The binder, a nanobody, covers a patch of a DUF3842 domain-containing protein from Bacillota where two helical segments, their adjoining loops and a short strand come together. All structures and binding effects described here are computed and have not been tested by experiment.

Target sequence: MSILVVDGMGGGLGAQIIMQTRNLMPEREIIAAGTNSTATTNMVKAGATKGATGVNAIKVCLRNAECIIGPLGIILADAMLGEITPEIACLIGSATMPKVLVPVSHKDIDIIGLQENLTMSDLIKKAVKKVKEKVEKS

Starting nanobody: QVQLVESGGGLVQAEGSLRLSCLVSGDTDGFYNVGWYRQAPGKQREFVARIFADGSANYADSVRGRFTISKDNSKKTLYLQMGSLQPEDTAVYYCRLYSLSGYWGQGTQVTVSS

A model of the two together, with the target as the first chain:
């Protein structure tokens, strides 16, 4: 069983997530699934255990994921300049394991209840702690 | 093709020390993140230590303070300095290259006698 990190574009947020995950949960396998090879490579360099690219890789990696983590856009069709295809968004959004999503800005989406004044670093810390809670609860 | 070859294992008395080496050869995606795992008889393979491209390292709680991981990027070689060895450290030790494909060595036996 693994923690699945999904990201696109340059993989920057995914890489930050992985750096904190690897330190908090050093015994866990971390799989990086990028929508493109640059994102995947950058996430593996950040400390993911293995990586794979593309929609079918995401589909296969979901089968053994304990928890999914990534930017909110991974469940939003056409996010990341189209790198998040409707198929990818559907696969992730309909999967039955826990999902922890970091709320990055998106022009057409307001999320009620977010705490003000949180930095991206703060959000990633909270997200990784939530992943730990999810994977250790079972 | 990528090969990871461990060396330095053997028989040692309790409280002794060993230094393991792992030479990584072949056309890799890069020698960035590397680590050590071990497998004792009848148990699952477990994480021991890992060193990242930025030089930081993680250790399993069972070896923290006793083992030190290091690497030499120019030689593409991973090391594990094991001190204060105990019988429960007896295992086959595997090196791992974290890459897109992921690679494992074939392992080296460490046996700690009382």
């Amino acid at each position: 069983m693994s923690i699945l990190v999904v990201d696109g574009m340059g993989g920057g947020l995914g890489a930050q997530i992985i750096m904190q995950t690897r330190n908090l949960m050093p015994e866990r396998e971390i799989i990086a699934a990028g929508t493109n090879s640059t994102a995947t490579t950058n996430m593996v360099k950040a400390g993911a255990t293995k990586g794979a690219t593309g929609v079918n890789a995401i589909k296969v990696c979901l089968r053994n994921a304990e928890c999914i983590i990534g930017p909110l856009g991974i469940i939003l069709a056409d996010a990341m300049l189209g790198e998040i295809t409707p198929e990818i968004a559907c696969l992730i959004g309909s999967a039955t394991m826990p999902k922890v999503l970091v709320p990055v800005s998106h022009k057409d989406i307001d999320i009620i209840g977010l705490q003000e004044n949180l930095t991206m670093s703060d959000l990633i810390k909270k997200a990784v702690k939530k992943v730990k809670e999810k994977v250790e609860k079972s | 093709q990528v090969q990871l070859v461990e060396s330095g294992g053997g028989l040692v008395q309790a409280e002794g020390s060993l230094r393991l080496s792992c030479l990584v050869s072949g056309d890799t995606d890069g020698f960035y993140n590397v680590g050590w795992y071990r497998q004792a008889p009848g148990k699952q393979r477990e994480f021991v230590a890992r060193i990242f491209a930025d030089g930081s390292a993680n250790y399993a709680d069972s070896v923290r303070g006793r083992f030190t991981i290091s690497k030499d990027n120019s030689k593409k070689t991973l090391y594990l300095q094991m001190g204060s060895l105990q019988p429960e450290d007896t295992a086959v030790y595997y090196c791992r290259l974290y890459s897109l494909s992921g690679y494992w060595g074939q392992g080296t036996q460490v046996t700690v006698s009382s």

Residues are numbered sequentially along each chain, without an antibody numbering scheme. Each trial makes substitutions in the baseline, the best binder so far.

## Trial 1: R50K

R50K, in CDR2, is predicted to be strongly deleterious. The binder's Arg50 hydrogen-bonds to the backbone of target Pro26, whereas the lysine variant cannot be placed on the target with confidence. Lysine keeps the charge, so arginine's longer reach and multiple hydrogen-bond donors may be what matters. The baseline is unchanged.

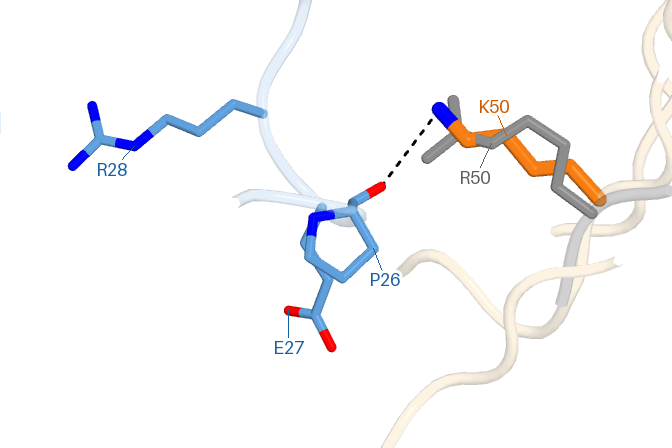
R50K beside target Pro26, Glu27 and Arg28, with the old side chain gray, the new one orange and target residues blue. Dashes in these pictures mark polar contacts in a single prediction; only those that persist from model to model count as bonds in the text.

## Trial 2: L100V

With L100V in CDR3, predicted binding is essentially unchanged. Like leucine, valine rests against target Val44, and its backbone adds a hydrogen bond to that of target Gly51. The new bond may offset the smaller side chain, but the substitution is not kept.

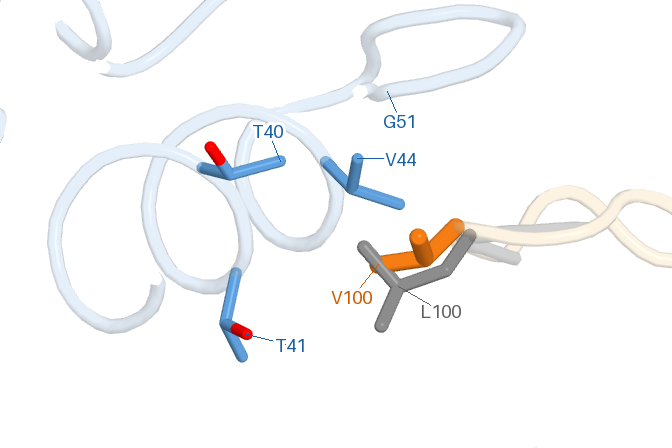
L100V with target Thr40, Thr41, Val44 and Gly51.

## Trial 3: N58G and L100F

Together, N58G in CDR2 and L100F are predicted to be beneficial. Glycine gives up asparagine's hydrogen bond to target Asn23 and most of its contact with Pro26. Phenylalanine extends the packing from target Val44 to Thr40 and Thr41, and makes the backbone bond to Gly51. The binder's Tyr98 also settles against target Thr49, and its Arg50 bonds to the backbone of target Arg28.

A broad ring plausibly suits the methyl groups on this helix, although the two substitutions cannot be credited separately. Both enter the baseline.

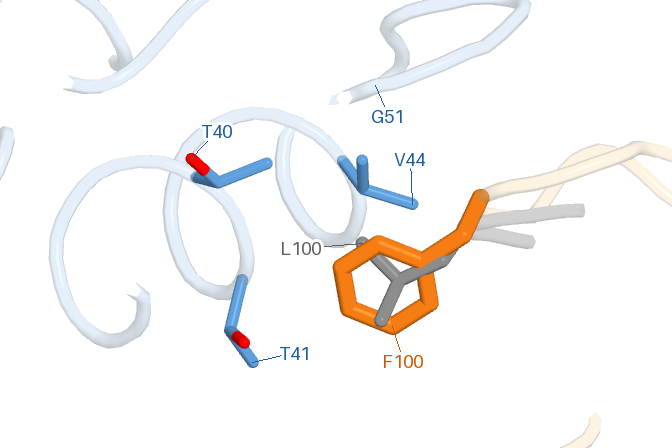
L100F with target Thr40, Thr41, Val44 and Gly51.

## Trial 4: S56I

The CDR2 substitution S56I is predicted to be neutral. Serine's hydrogen bond to target Arg22 disappears, and isoleucine only grazes Arg22 and Asn23. That bond therefore seems dispensable, and the baseline keeps serine.

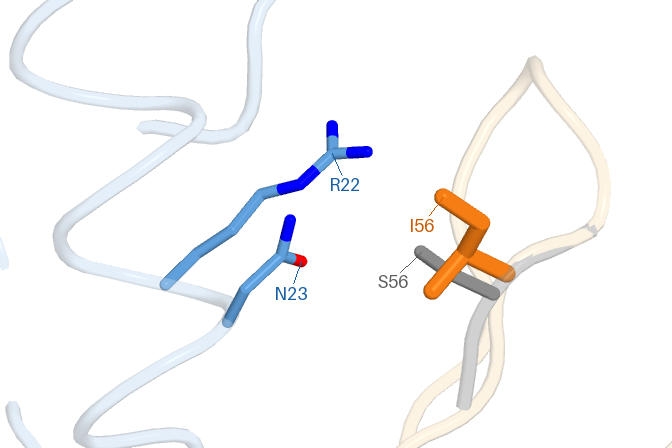
S56I near target Arg22 and Asn23.

## Trial 5: G58S

G58S is expected to reduce affinity. Glycine lightly touches target Pro26, and serine adds only a marginal contact with Arg22. Elsewhere, the binder's Phe100 gains packing against target Gly51, while its Arg50 loses the bond to target Arg28. These small changes do not clearly explain the result, and glycine stays.

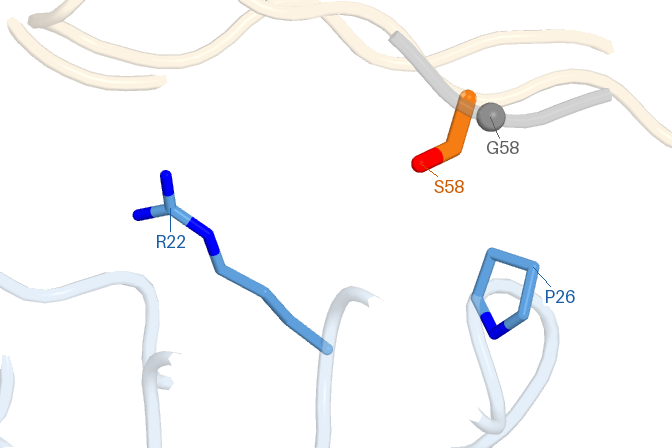
G58S near target Arg22 and Pro26.

## Trial 6: R96H and S99T

Predicted binding is reduced by the CDR3 pair R96H and S99T. The binder's Arg96 forms a salt bridge with target Glu29, despite lying near the positive target Lys50, while histidine makes no lasting contact. Threonine at 99, like serine, skims target Val44 and the stretch from Thr49 to Gly51. The binder's Arg50 trades its bond to target Arg28 for one to Gly47.

Losing the salt bridge is the likelier cause, since histidine is shorter and mostly uncharged, but the pairing leaves this unproven. Neither substitution is kept.

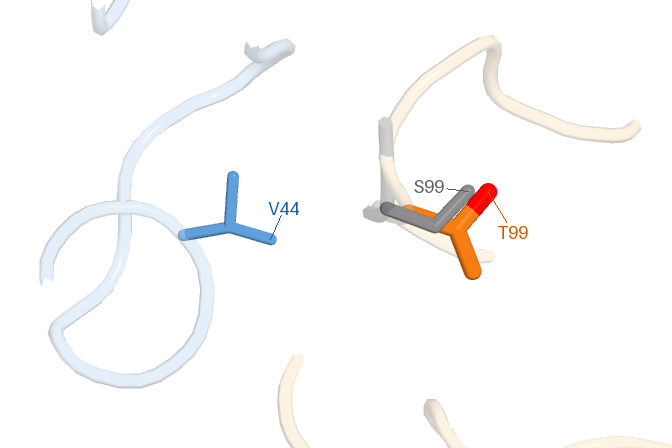
S99T beside target Val44.

## Trial 7: V34M and S56T

Combining V34M in CDR1 with S56T is predicted to be advantageous. Position 34 has no stable target contact before or after. Threonine at 56 loses serine's hydrogen bond to target Arg22 and only brushes Arg22 and Asn23. The binder's Phe31 replaces its Tyr32 against target Lys45, and the bond to target Arg28 is lost.

Methionine might reposition CDR1 from within the nanobody, but the contacts do not establish the source of the gain. Both substitutions are carried forward.

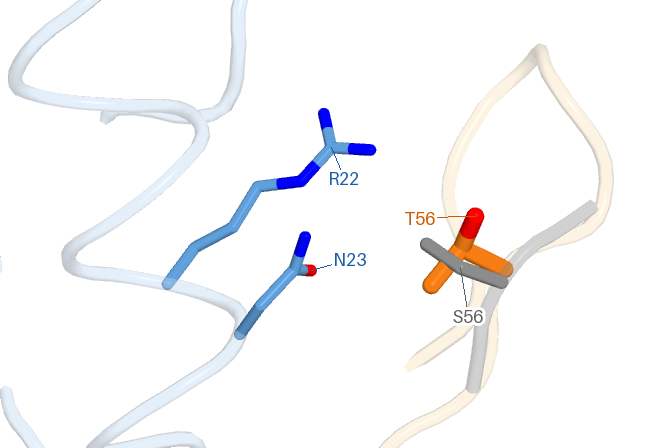
S56T near target Arg22 and Asn23.

## Trial 8: T56Y and F100S

T56Y with F100S is predicted to be highly damaging. Tyrosine improves on threonine's faint contact by packing against target Asn23 and bonding to its backbone. Serine, however, abandons the ring's contacts with target Thr40, Thr41 and Val44 and the backbone bond to Gly51, barely reaching Lys50.

CDR1 also lets go: the binder's Phe31 leaves target Lys45, and its Asn33 loses hydrogen bonds to the backbone of Val44 and Lys45. The pattern suggests that a hydrophobic residue at 100 steadies this whole side of the interface, though tyrosine may share responsibility. The baseline stands.

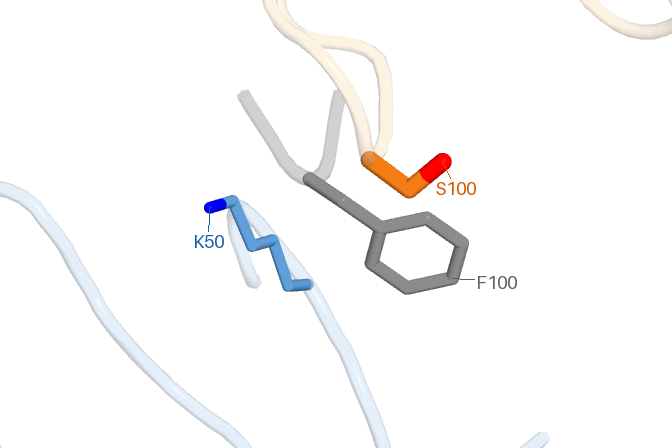
F100S near target Lys50, with the old binder superimposed on the new pose.

## Trial 9: F52D

F52D, in CDR2, is expected to enhance affinity greatly. Phenylalanine lies against target Arg22 and Gly47. Aspartate keeps the Arg22 contact and adds a salt bridge, joining the binder's Asp54 on the same arginine. The binder's Arg50 switches its backbone partner from target Pro26 to Gly47, and its Arg96 gains a bond to the backbone of target Thr49.

A carboxylate here probably complements target Arg22 while easing its repulsion with the binder's nearby Arg50. Asp52 joins the baseline.

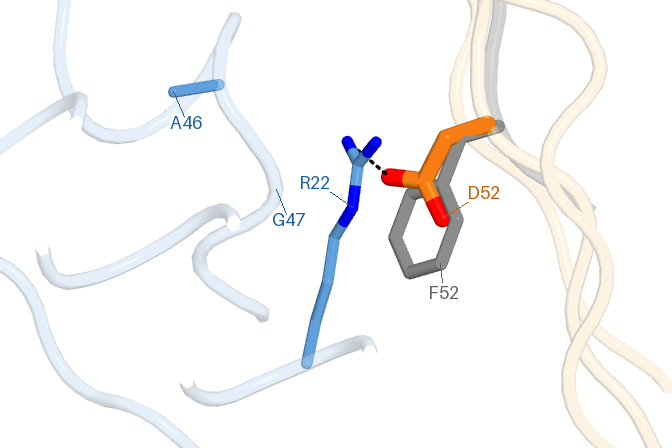
F52D with target Arg22, Ala46 and Gly47.

## Trial 10: D52E and S99L

D52E and S99L together are predicted to be very harmful. The baseline has Asp52 paired with target Arg22 and Ser99 lightly touching the target around Thr49, but the variant yields no reliable binding arrangement. Glutamate may be too long despite its matching charge, or leucine may crowd CDR3. Both are discarded.

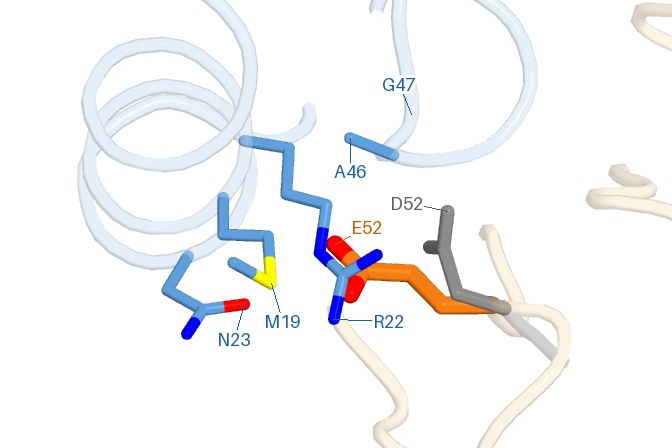
D52E near target Met19, Arg22, Asn23, Ala46 and Gly47, with the variant superimposed on the baseline pose.

## Trial 11: F31L and S99P

For F31L in CDR1 plus S99P, predicted binding is sharply reduced. The baseline's Phe31 covers target Val44 and Lys45, with Ser99 at the edge of contact, while the variant's placement is too uncertain to assign contacts. Leucine offers less flat surface, and proline restricts the backbone just before the binder's Phe100. Either could matter, and neither is kept.

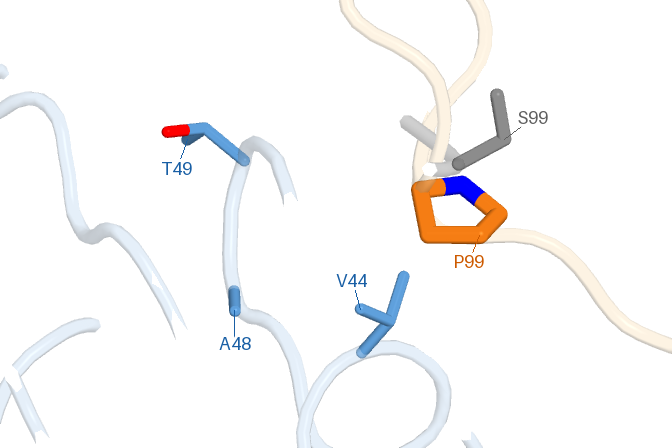
S99P near target Val44, Ala48 and Thr49, with the variant superimposed on the baseline pose.

## Trial 12: D52N and S99H

The pair D52N and S99H is predicted to be strongly deleterious. Asparagine still lies against target Arg22 but cannot form the salt bridge, and histidine makes the same faint contacts as serine. Also lost are the binder's Asn33 bond to target Val44, its Arg96 bond to Thr49 and its Phe100 packing against Gly51.

Asparagine is nearly the same shape as aspartate, which points to charge as the useful property, although histidine's bulk could contribute. The baseline is retained.

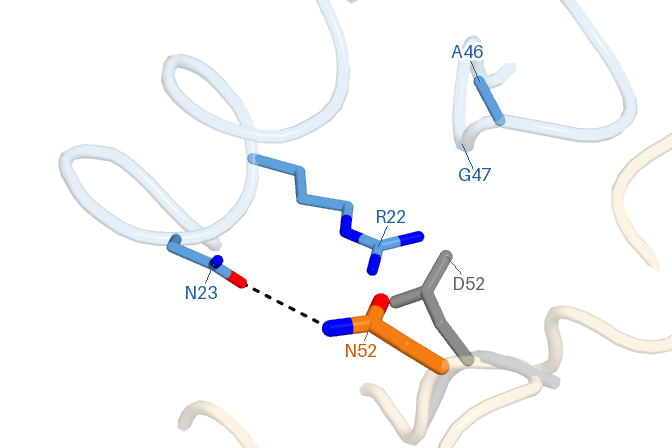
D52N with target Arg22, Asn23, Ala46 and Gly47.

## Trial 13: F31L and D52Q

A large reduction in affinity is expected from F31L with D52Q. Leucine does not maintain the ring's contact with target Val44 and Lys45. Glutamine touches target Arg22 without a salt bridge, and the binder's Asp54 loses its bridge too. The Arg96 bond to target Thr49 and the Phe100 packing against target Gly51 again disappear.

Two parts of the interface weaken at once, so the cost cannot be divided between the substitutions. Neither is adopted.

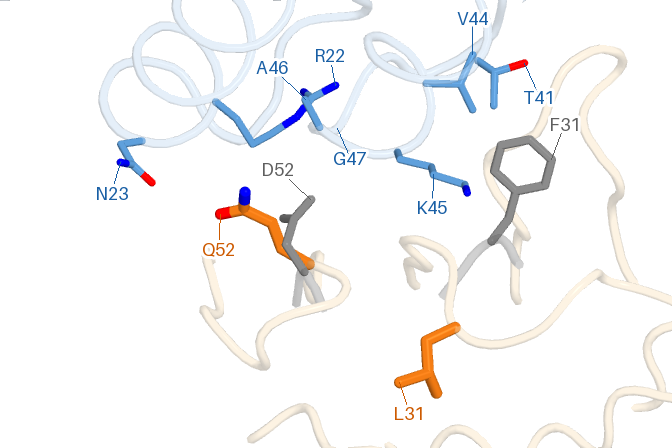
D52Q and F31L with target Arg22, Asn23, Val44, Lys45 and Gly47.

## Trial 14: G58Q and F100Y

G58Q with F100Y is predicted to be severely damaging. The binder shifts, and glutamine lacks even glycine's slight contact with target Pro26. Tyrosine leaves target Thr40, Thr41, Val44 and Gly51 and lies against Val104 instead.

The added hydroxyl may not fit where phenylalanine sits. However, serine at 58 is already unfavorable on its own, so glutamine could be responsible as well. The baseline does not change.

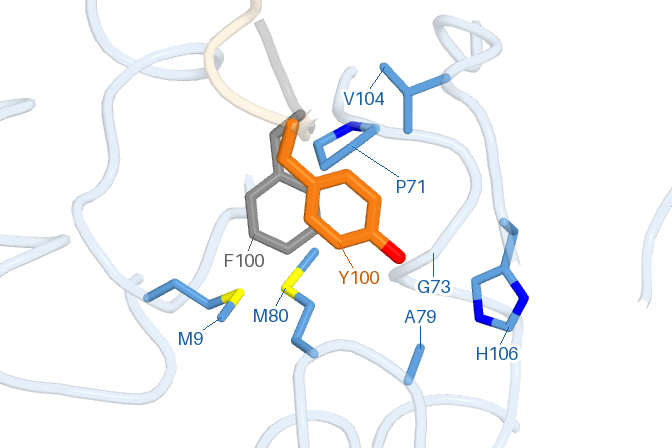
F100Y near target Met9, Met80, Val104 and His106, with the old binder superimposed on the new pose.

## Trial 15: G30F and T56L

Predicted binding is greatly reduced by G30F in CDR1 together with T56L. The binder's Gly30 grazes target Lys45 and its Thr56 grazes Arg22 and Asn23, but neither replacement holds a contact. The pose moves, the binder's Phe31 leaves target Val44 and Lys45, and its Arg96 loses the bond to Thr49.

Because the similar isoleucine is tolerated at 56 in an earlier baseline, replacing the flexible glycine is the more plausible cause, though it is not tested alone. Both substitutions are dropped.

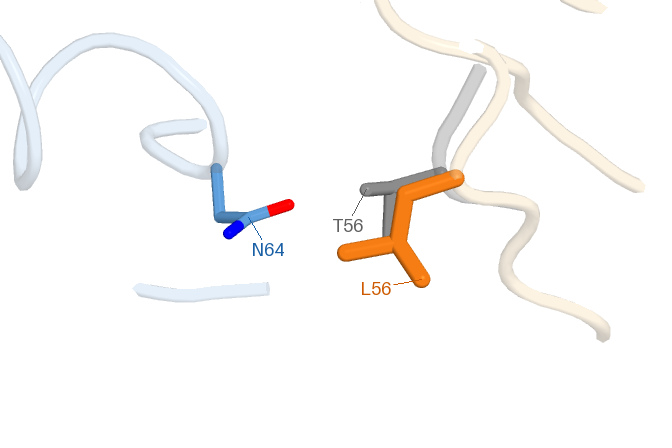
T56L near target Asn64, with the old binder superimposed on the new pose.

## What the predictions favor

The best design comes from trial 9 and carries V34M, F52D, S56T, N58G and L100F. It has a confidently modeled interface and is predicted to bind far better than the starting nanobody.

Final nanobody: QVQLVESGGGLVQAEGSLRLSCLVSGDTDGFYNMGWYRQAPGKQREFVARIDADGTAGYADSVRGRFTISKDNSKKTLYLQMGSLQPEDTAVYYCRLYSFSGYWGQGTQVTVSS

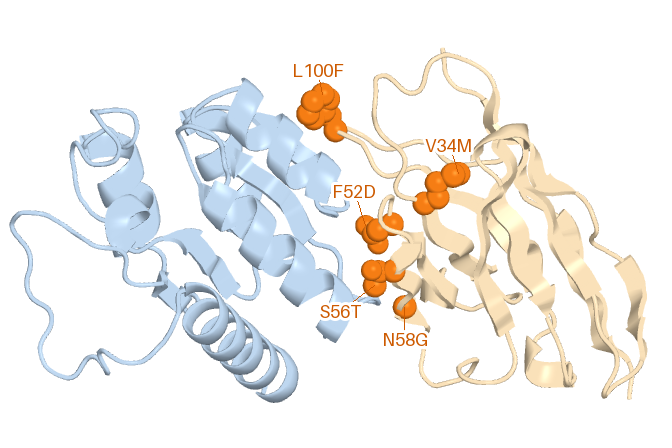
The final complex, with the target pale blue, the binder pale orange and side chains that differ from the start as orange spheres.

The predictions favor short acidic side chains around target Arg22, supplied by the binder's Asp52 and Asp54. Asp52 is the only substitution with a predicted gain on its own. They also favor arginine at binder position 50, bonding to target backbone, and at 96, pairing with target Glu29.

The target helix bearing Thr40, Thr41, Val44 and Lys45 suits hydrophobic rings, here the binder's Phe100 and Phe31, with Asn33 bonding to its backbone. The binder's Phe47 over target Pro26 and Glu27, and its Tyr98 against Thr49, complete the interface but are never varied.

The clearest things to avoid are lysine at binder position 50 and serine in place of Gly58. The evidence is less direct, because it comes from paired substitutions, against neutral or longer replacements for Asp52, polar groups at 100, removal of Phe31 or Arg96, and added bulk at 30 or 99.